Interviewer: The target is a putative transcriptional regulator from Bacillus, possibly a single domain of it: MKNIFKELFQSNRISQTEQYGVVIITENPEKDSVLYQEELRAMMRYHHVVKYHEISAEEIRNIAPHLPLDKLPAFALIREGIYRSESLKSRLEDTIVCSAKTGEIIVMIELLGQQK

The starting nanobody, numbered sequentially along its chain, is: QVQLVESGGGLVQAGDSLRLSCAASGRTSSILLMAWFRQAPGKEREFVAAIVWRSGSTYYADSVRGRFTISKDNAKNTVNLRMNSLKSEDTAIYYCAAQTPRRRDSFLKGDFYDYWGQGTQVTVSS

The predicted pose of the binder on its target:
Amino acid sequence: MKNIFKELFQSNRISQTEQYGVVIITENPEKDSVLYQEELRAMMRYHHVVKYHEISAEEIRNIAPHLPLDKLPAFALIREGIYRSESLKSRLEDTIVCSAKTGEIIVMIELLGQQK
Amino acid sequence: QVQLVESGGGLVQAGDSLRLSCAASGRTSSILLMAWFRQAPGKEREFVAAIVWRSGSTYYADSVRGRFTISKDNAKNTVNLRMNSLKSEDTAIYYCAAQTPRRRDSFLKGDFYDYWGQGTQVTVSS
Repeated sequence: MKNIFKELFQSNRISQTEQYGVVIITENPEKDSVLYQEELRAMMRYHHVVKYHEISAEEIRNIAPHLPLDKLPAFALIREGIYRSESLKSRLEDTIVCSAKTGEIIVMIELLGQQK
Repeated sequence: QVQLVESGGGLVQAGDSLRLSCAASGRTSSILLMAWFRQAPGKEREFVAAIVWRSGSTYYADSVRGRFTISKDNAKNTVNLRMNSLKSEDTAIYYCAAQTPRRRDSFLKGDFYDYWGQGTQVTVSS
């Protein structure tokens, strides 16, 4: 799975087009990976989604308490790329959308890829 | 410029089906997303359904999921909303909306959309 997608998701030809990441929020990231594999696979199919992060809800409540965590797993769409020195906390402050409804995330991913 | 014209509204009874259409004209090649919103008397306008123009990916508000279906006809530049199992709570003016390239937060909010139709009334009686 991950090896096949590496070339698709790791483009180094960024023509000033923004790149995005998905933050996956669960109670226990080390044990909860089974809960979102299909969702993650669907989101990572898009070439402009270049990275994912796994983080606990407890840590999100500490570093990004503004994010709505009504249901888990939740997914936050963030910007990556040209702001490569920024921390995850800093990037989460500019979250584009955060939702447990993967369809909402995927529609936003598709729209961001069509901004040319 | 894009112009949107809704049609298909009317008076129906609870349990009935109804099909709305939205015809897009003008510079439609710039459209990325088409959506339906609705506004009941005394309420804020709310998101109903959206379809990504190129891919056909859809998204529905929870209140209509399973009952409503959004679809598109590329040849006619139209978006349709088939509404099944209508309830009195579905009574509203239904608006068609279109988004062109812009950076915005959420397609669930009206400010996301650049173009709007004038609306078509749907009334569901008991």

Designer: All the structures here are computed, so every effect on binding is a prediction and not a measurement.

Interviewer: What happens with F107→P in the binder's CDR3?

Designer: Predicted affinity is far lower. The phenylalanine rests against E104, V107 and M108 on a target helix, and with proline the model finds no reliable binding arrangement. Proline has a shorter reach and constrains the backbone, and either could matter. The starting sequence remains the working design.

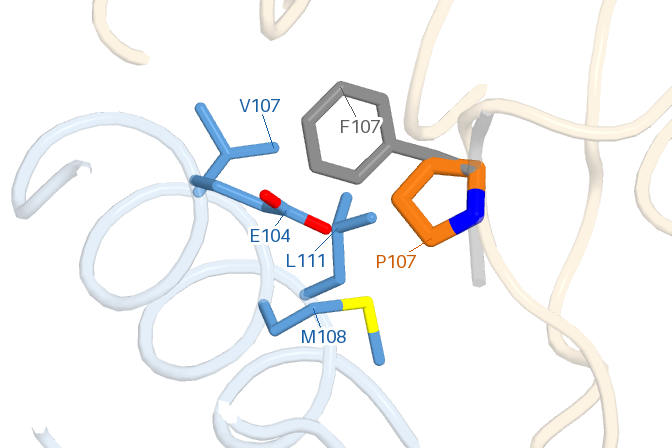
F107→P laid onto the earlier pose near target E104, V107, M108 and L111, with the old side chain gray, the new one orange and target residues blue. The close-ups each come from a single predicted structure, whose polar contacts are dashed; the text follows the consensus of the predictions, so the two can differ.

Interviewer: And F107→W at the same position?

Designer: It is strongly disfavored by the calculation, again without a dependable pose. Tryptophan keeps an aromatic surface, but its larger ring system may not fit where phenylalanine meets target V107 and M108. F107 stays.

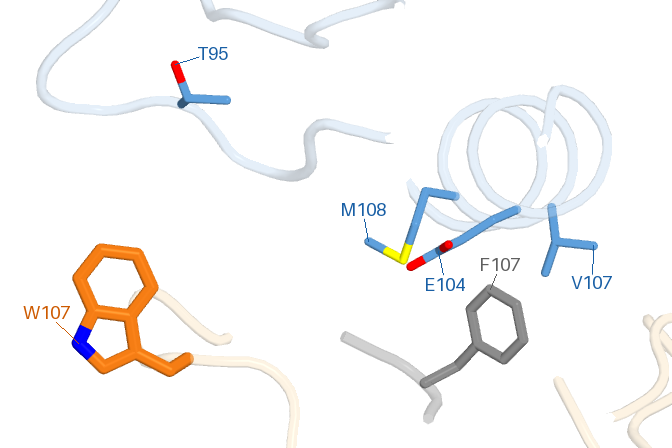
F107→W laid onto the earlier pose, with target T95, E104, V107 and M108.

Interviewer: How does V52→Q in CDR2 fare?

Designer: It underperforms badly in silico. The binder's valine sits against target V107 and L111, both hydrophobic, while the glutamine variant has no convincing placement. A longer, polar side chain probably suits that spot poorly, since its amide would give up water without finding a partner. The valine is kept.

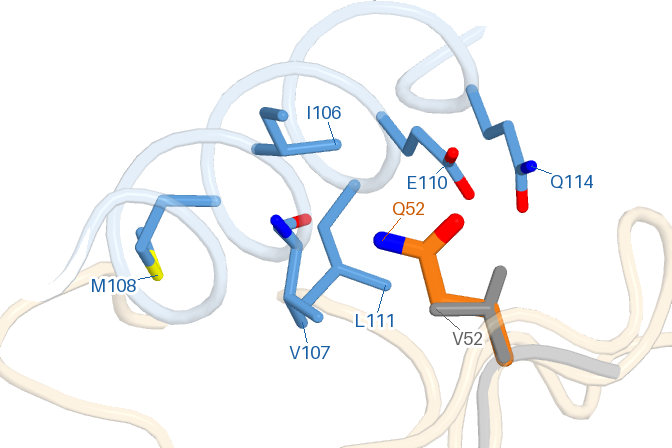
V52→Q laid onto the earlier pose, with target residues including V107, E110 and L111.

Interviewer: What about S57→T, also in CDR2?

Designer: Predicted affinity is higher. Serine donates a hydrogen bond to target E110, and threonine preserves that bond while also nestling against the glutamate. The added methyl group plausibly supplies the extra contact without displacing the hydroxyl. T57 enters the working design.

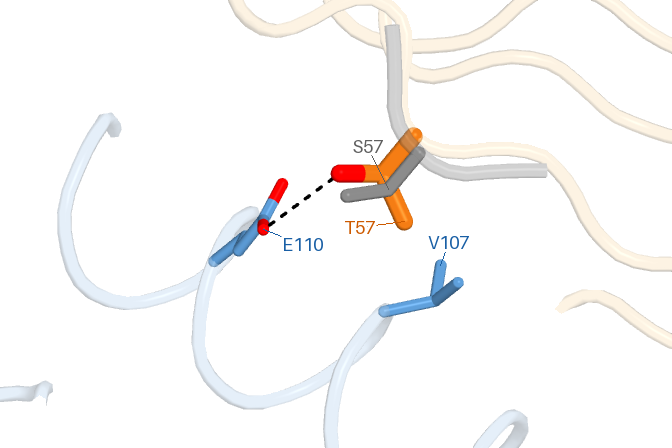
S57→T beside target V107 and E110.

Interviewer: What comes of combining S55→K and Y59→T in that loop?

Designer: The pair is computed to be very unfavorable. In the working design, S55 hydrogen-bonds to target E110 and Y59 lies over target G103 and E104. The variant cannot be placed with confidence, even though lysine could in principle pair with a glutamate. With a short hydroxyl side chain and an aromatic ring removed together, neither substitution can be singled out. Both are dropped.

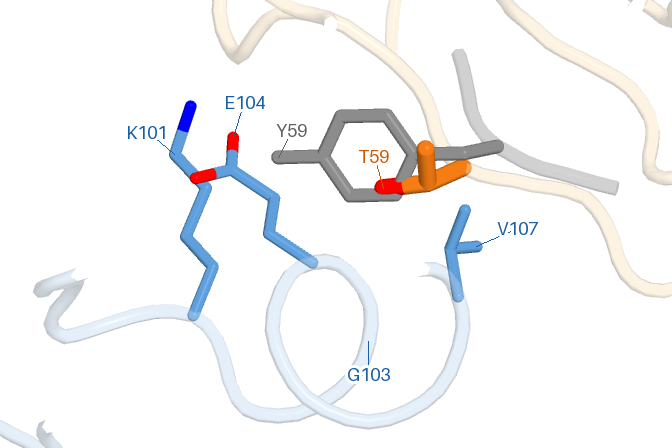
Y59→T with target K101, G103, E104 and V107.

Interviewer: What does Y113→F do in CDR3?

Designer: It underperforms by a wide margin in silico, and the complex becomes uncertain. The binder's Y113 has no persistent contact with the target, so the contacts do not explain why removing its hydroxyl has this effect. The working design is unchanged.

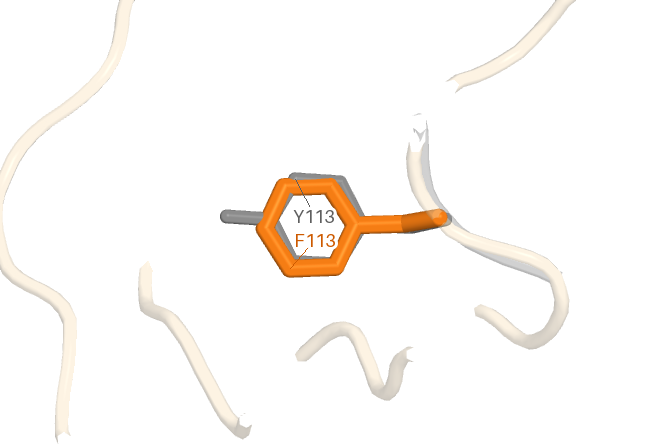
Y113→F laid onto the earlier pose, with no target residue close enough to be drawn.

Interviewer: How about Y59→L by itself?

Designer: The calculation heavily disfavors it. Tyrosine covers target G103 and E104, whereas leucine yields no trustworthy pose. Glycine leaves the helix backbone exposed, and a flat ring may lie on that surface better than a branched side chain can. Y59 is retained.

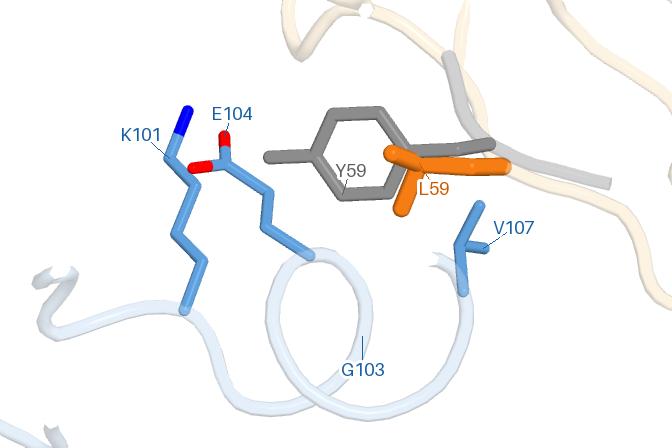
Y59→L with target K101, G103, E104 and V107.

Interviewer: And Y59→Q?

Designer: Predicted affinity is much lower. Glutamine still reaches target G103 and E104, so the identity of the partners does not account for the drop. Taken with the leucine variant, this suggests that the breadth and rigidity of the tyrosine ring matter more than simply touching those residues. Tyrosine stays.

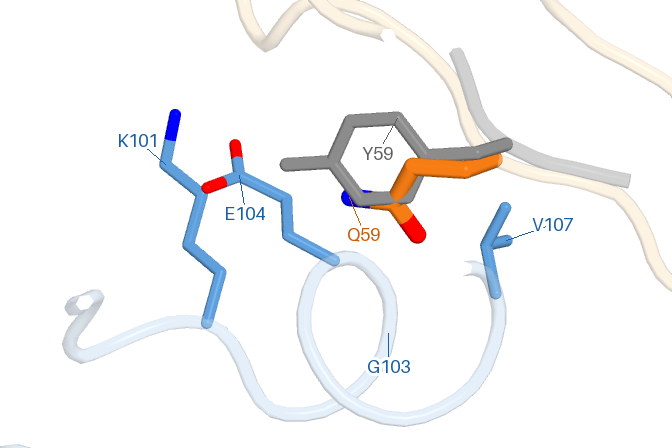
Y59→Q with target K101, G103, E104 and V107.

Interviewer: What is the result of D105→G in CDR3?

Designer: This variant is favored by the calculation. Aspartate only grazes target M108, and glycine does the same. The changes appear nearby in the loop, where binder R102 gains a hydrogen bond to target Q115 and binder R103 gains one to target R79, both involving backbone atoms. Glycine may let the loop adopt a more suitable shape, and losing a negative charge near acidic target residues could also help. The working design now carries T57 and G105.

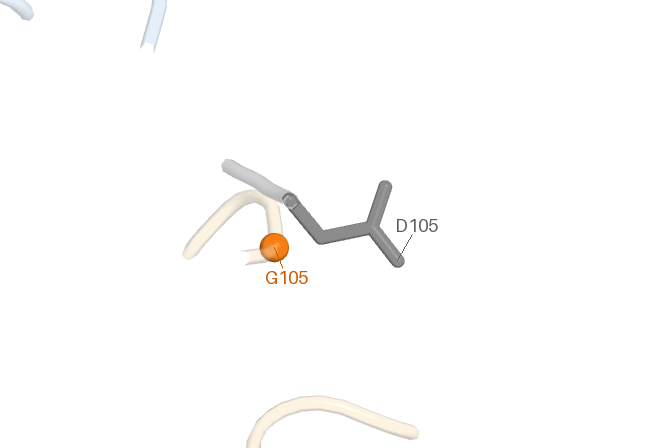
D105→G, with no target residue close enough to be drawn.

Interviewer: What about Y59→W in CDR2 together with Q99→R in CDR3?

Designer: Predicted affinity falls steeply. Beforehand, Y59 covers target G103 and E104, and Q99 just brushes target L111. Afterward there is no credible pose. Tryptophan might be too bulky, or arginine might put a charge too close to a hydrophobic surface, but this variant cannot separate those possibilities. Neither is adopted.

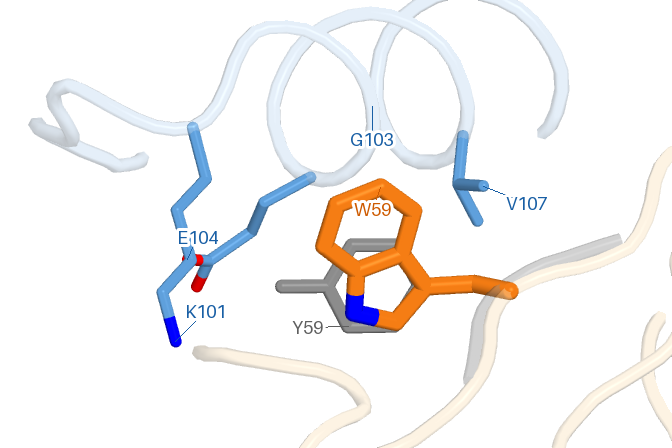
Y59→W with target K101, G103, E104 and V107.

Interviewer: How does Y113→F behave now that G105 is present?

Designer: Predicted affinity is essentially unchanged. Neither ring makes lasting contact with the target. Elsewhere, binder Y59 picks up target K101, and binder G105 forms a backbone-to-backbone hydrogen bond with I96 on a target strand, with no net benefit. The contrast with the earlier Y113→F variant suggests that its effect depends on the rest of the loop. The working design keeps Y113.

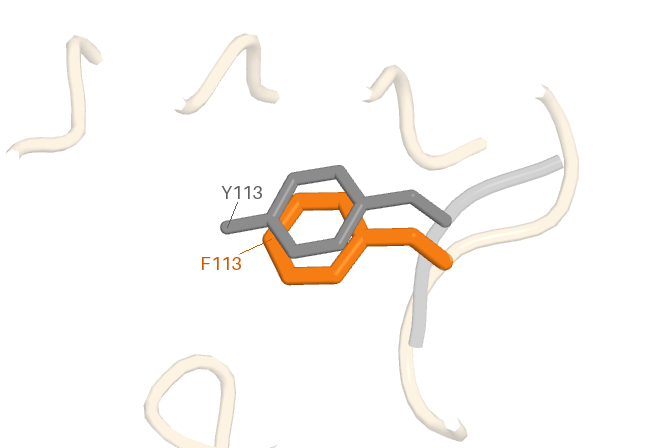
Y113→F, with no target residue near enough to appear.

Interviewer: What happens with F107→A?

Designer: It is computed to be highly unfavorable, and no well-defined complex emerges. Alanine's methyl group is presumably too small to replace the ring across target E104, V107 and M108. F107 remains in place.

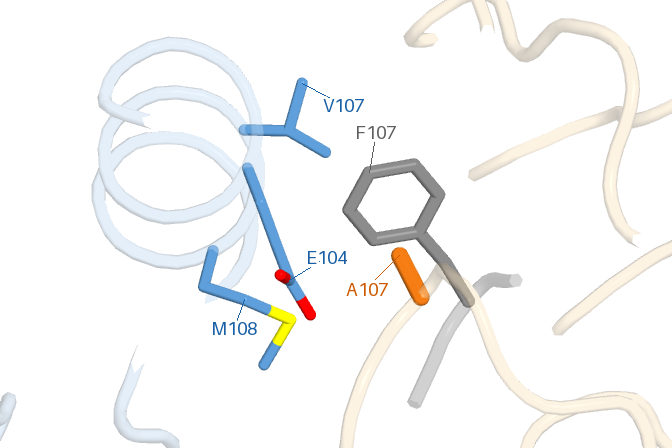
F107→A with target E104, V107 and M108.

Interviewer: And P101→R combined with Y113→F, both in CDR3?

Designer: The pair outperforms the working design in silico. Binder P101 leans on target Q115, but R101 has no stable partner, and position 113 still has none. Instead, the neighboring R102 gains a salt bridge to target E18 and a hydrogen bond to the backbone of target L112, while Y59 gains contact with target K101. In exchange, the bonds from R102 to target Q115 and from R103 to target R79 disappear, as does the salt bridge between framework D62 and target K101.

Since Y113→F alone is neutral on this same background, the gain likely comes from P101→R, although it may need both. Removing proline could free the loop to reposition R102. Both substitutions join the working design.

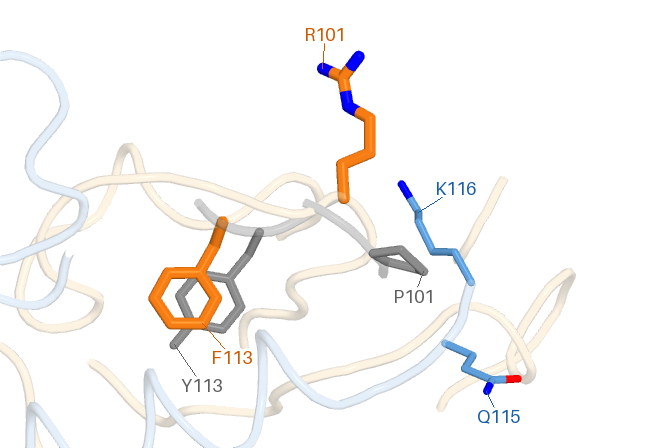
P101→R and Y113→F, with target Q115 and K116.

Interviewer: What does F107→H do on this background?

Designer: It is sharply disfavored by the calculation, leaving the binding mode unresolved. Histidine is a flat ring too, but smaller and more polar, and probably a poor match for target V107 and M108. Alongside proline, tryptophan and alanine, it suggests that this site needs phenylalanine's particular size, shape and hydrophobicity. F107 is kept.

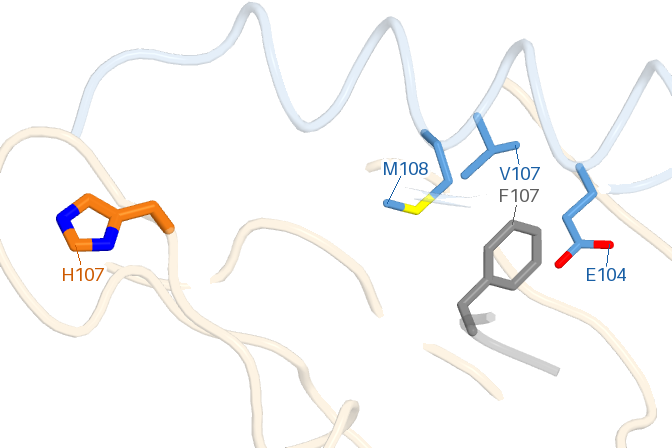
F107→H laid onto the earlier pose, with target E104, V107 and M108.

Interviewer: How do L33→I in CDR1 and L108→Y in CDR3 fare together?

Designer: Predicted affinity is lower. Isoleucine still meets target L111, and tyrosine still meets target E104, as the leucines do. Binder L32 and R54 gain hydrogen bonds involving backbone atoms with target Q114, and V52 reaches target E110. However, Y59 loses target K101, and binder S106 loses its hydrogen bond to target E104. Those losses may outweigh the gains, but the effect cannot be assigned to either substitution. Both leucines stay.

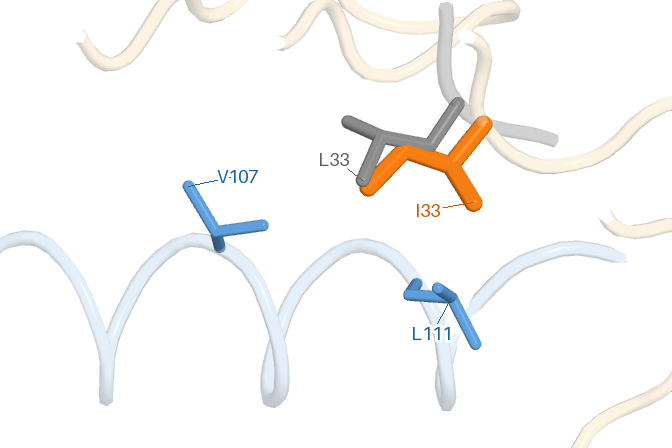
L33→I with target V107 and L111.

Interviewer: Which design comes out best overall?

Designer: The one carrying S57→T, P101→R, D105→G and Y113→F. Its predicted affinity is far higher than that of the starting nanobody, and its interface is modeled with confidence.

Its sequence is: QVQLVESGGGLVQAGDSLRLSCAASGRTSSILLMAWFRQAPGKEREFVAAIVWRSGTTYYADSVRGRFTISKDNAKNTVNLRMNSLKSEDTAIYYCAAQTRRRRGSFLKGDFFDYWGQGTQVTVSS

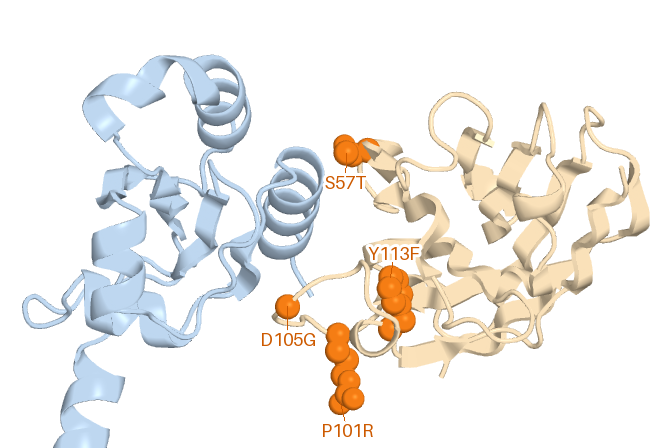
The whole final complex, with the target pale blue, the binder pale orange and side chains that differ from the start shown as orange spheres.

Interviewer: So what does this target want from a binder?

Designer: The predictions favor hydrophobic coverage of the target helix bearing V107, M108 and L111, supplied by binder L33, V52, F107 and F112. Position 107 prefers phenylalanine to every alternative examined, and position 52 prefers small, nonpolar valine to glutamine. Tyrosine at 59 covers target G103 and K101, while binder L108 rests on target E104.

Around that core, the models favor short hydroxyl side chains facing glutamates: binder S55 and T57 at target E110, and binder S106 at target E104. Arginines reach acidic residues farther out, with binder R102 pairing with target E18 and binder R104 with target D94. Glycine is favored over aspartate at binder position 105, whose backbone bonds to target I96, and arginine in place of proline at 101 is favored when accompanied by F113.

The calculations argue against shrinking, enlarging or adding polarity to F107, putting a long polar side chain at 52, or trading the Y59 ring for leucine or glutamine. The predicted gains come from a small addition that preserves an existing hydrogen bond and from CDR3 substitutions that appear to help neighboring residues reach the target, with the hydrophobic core left intact.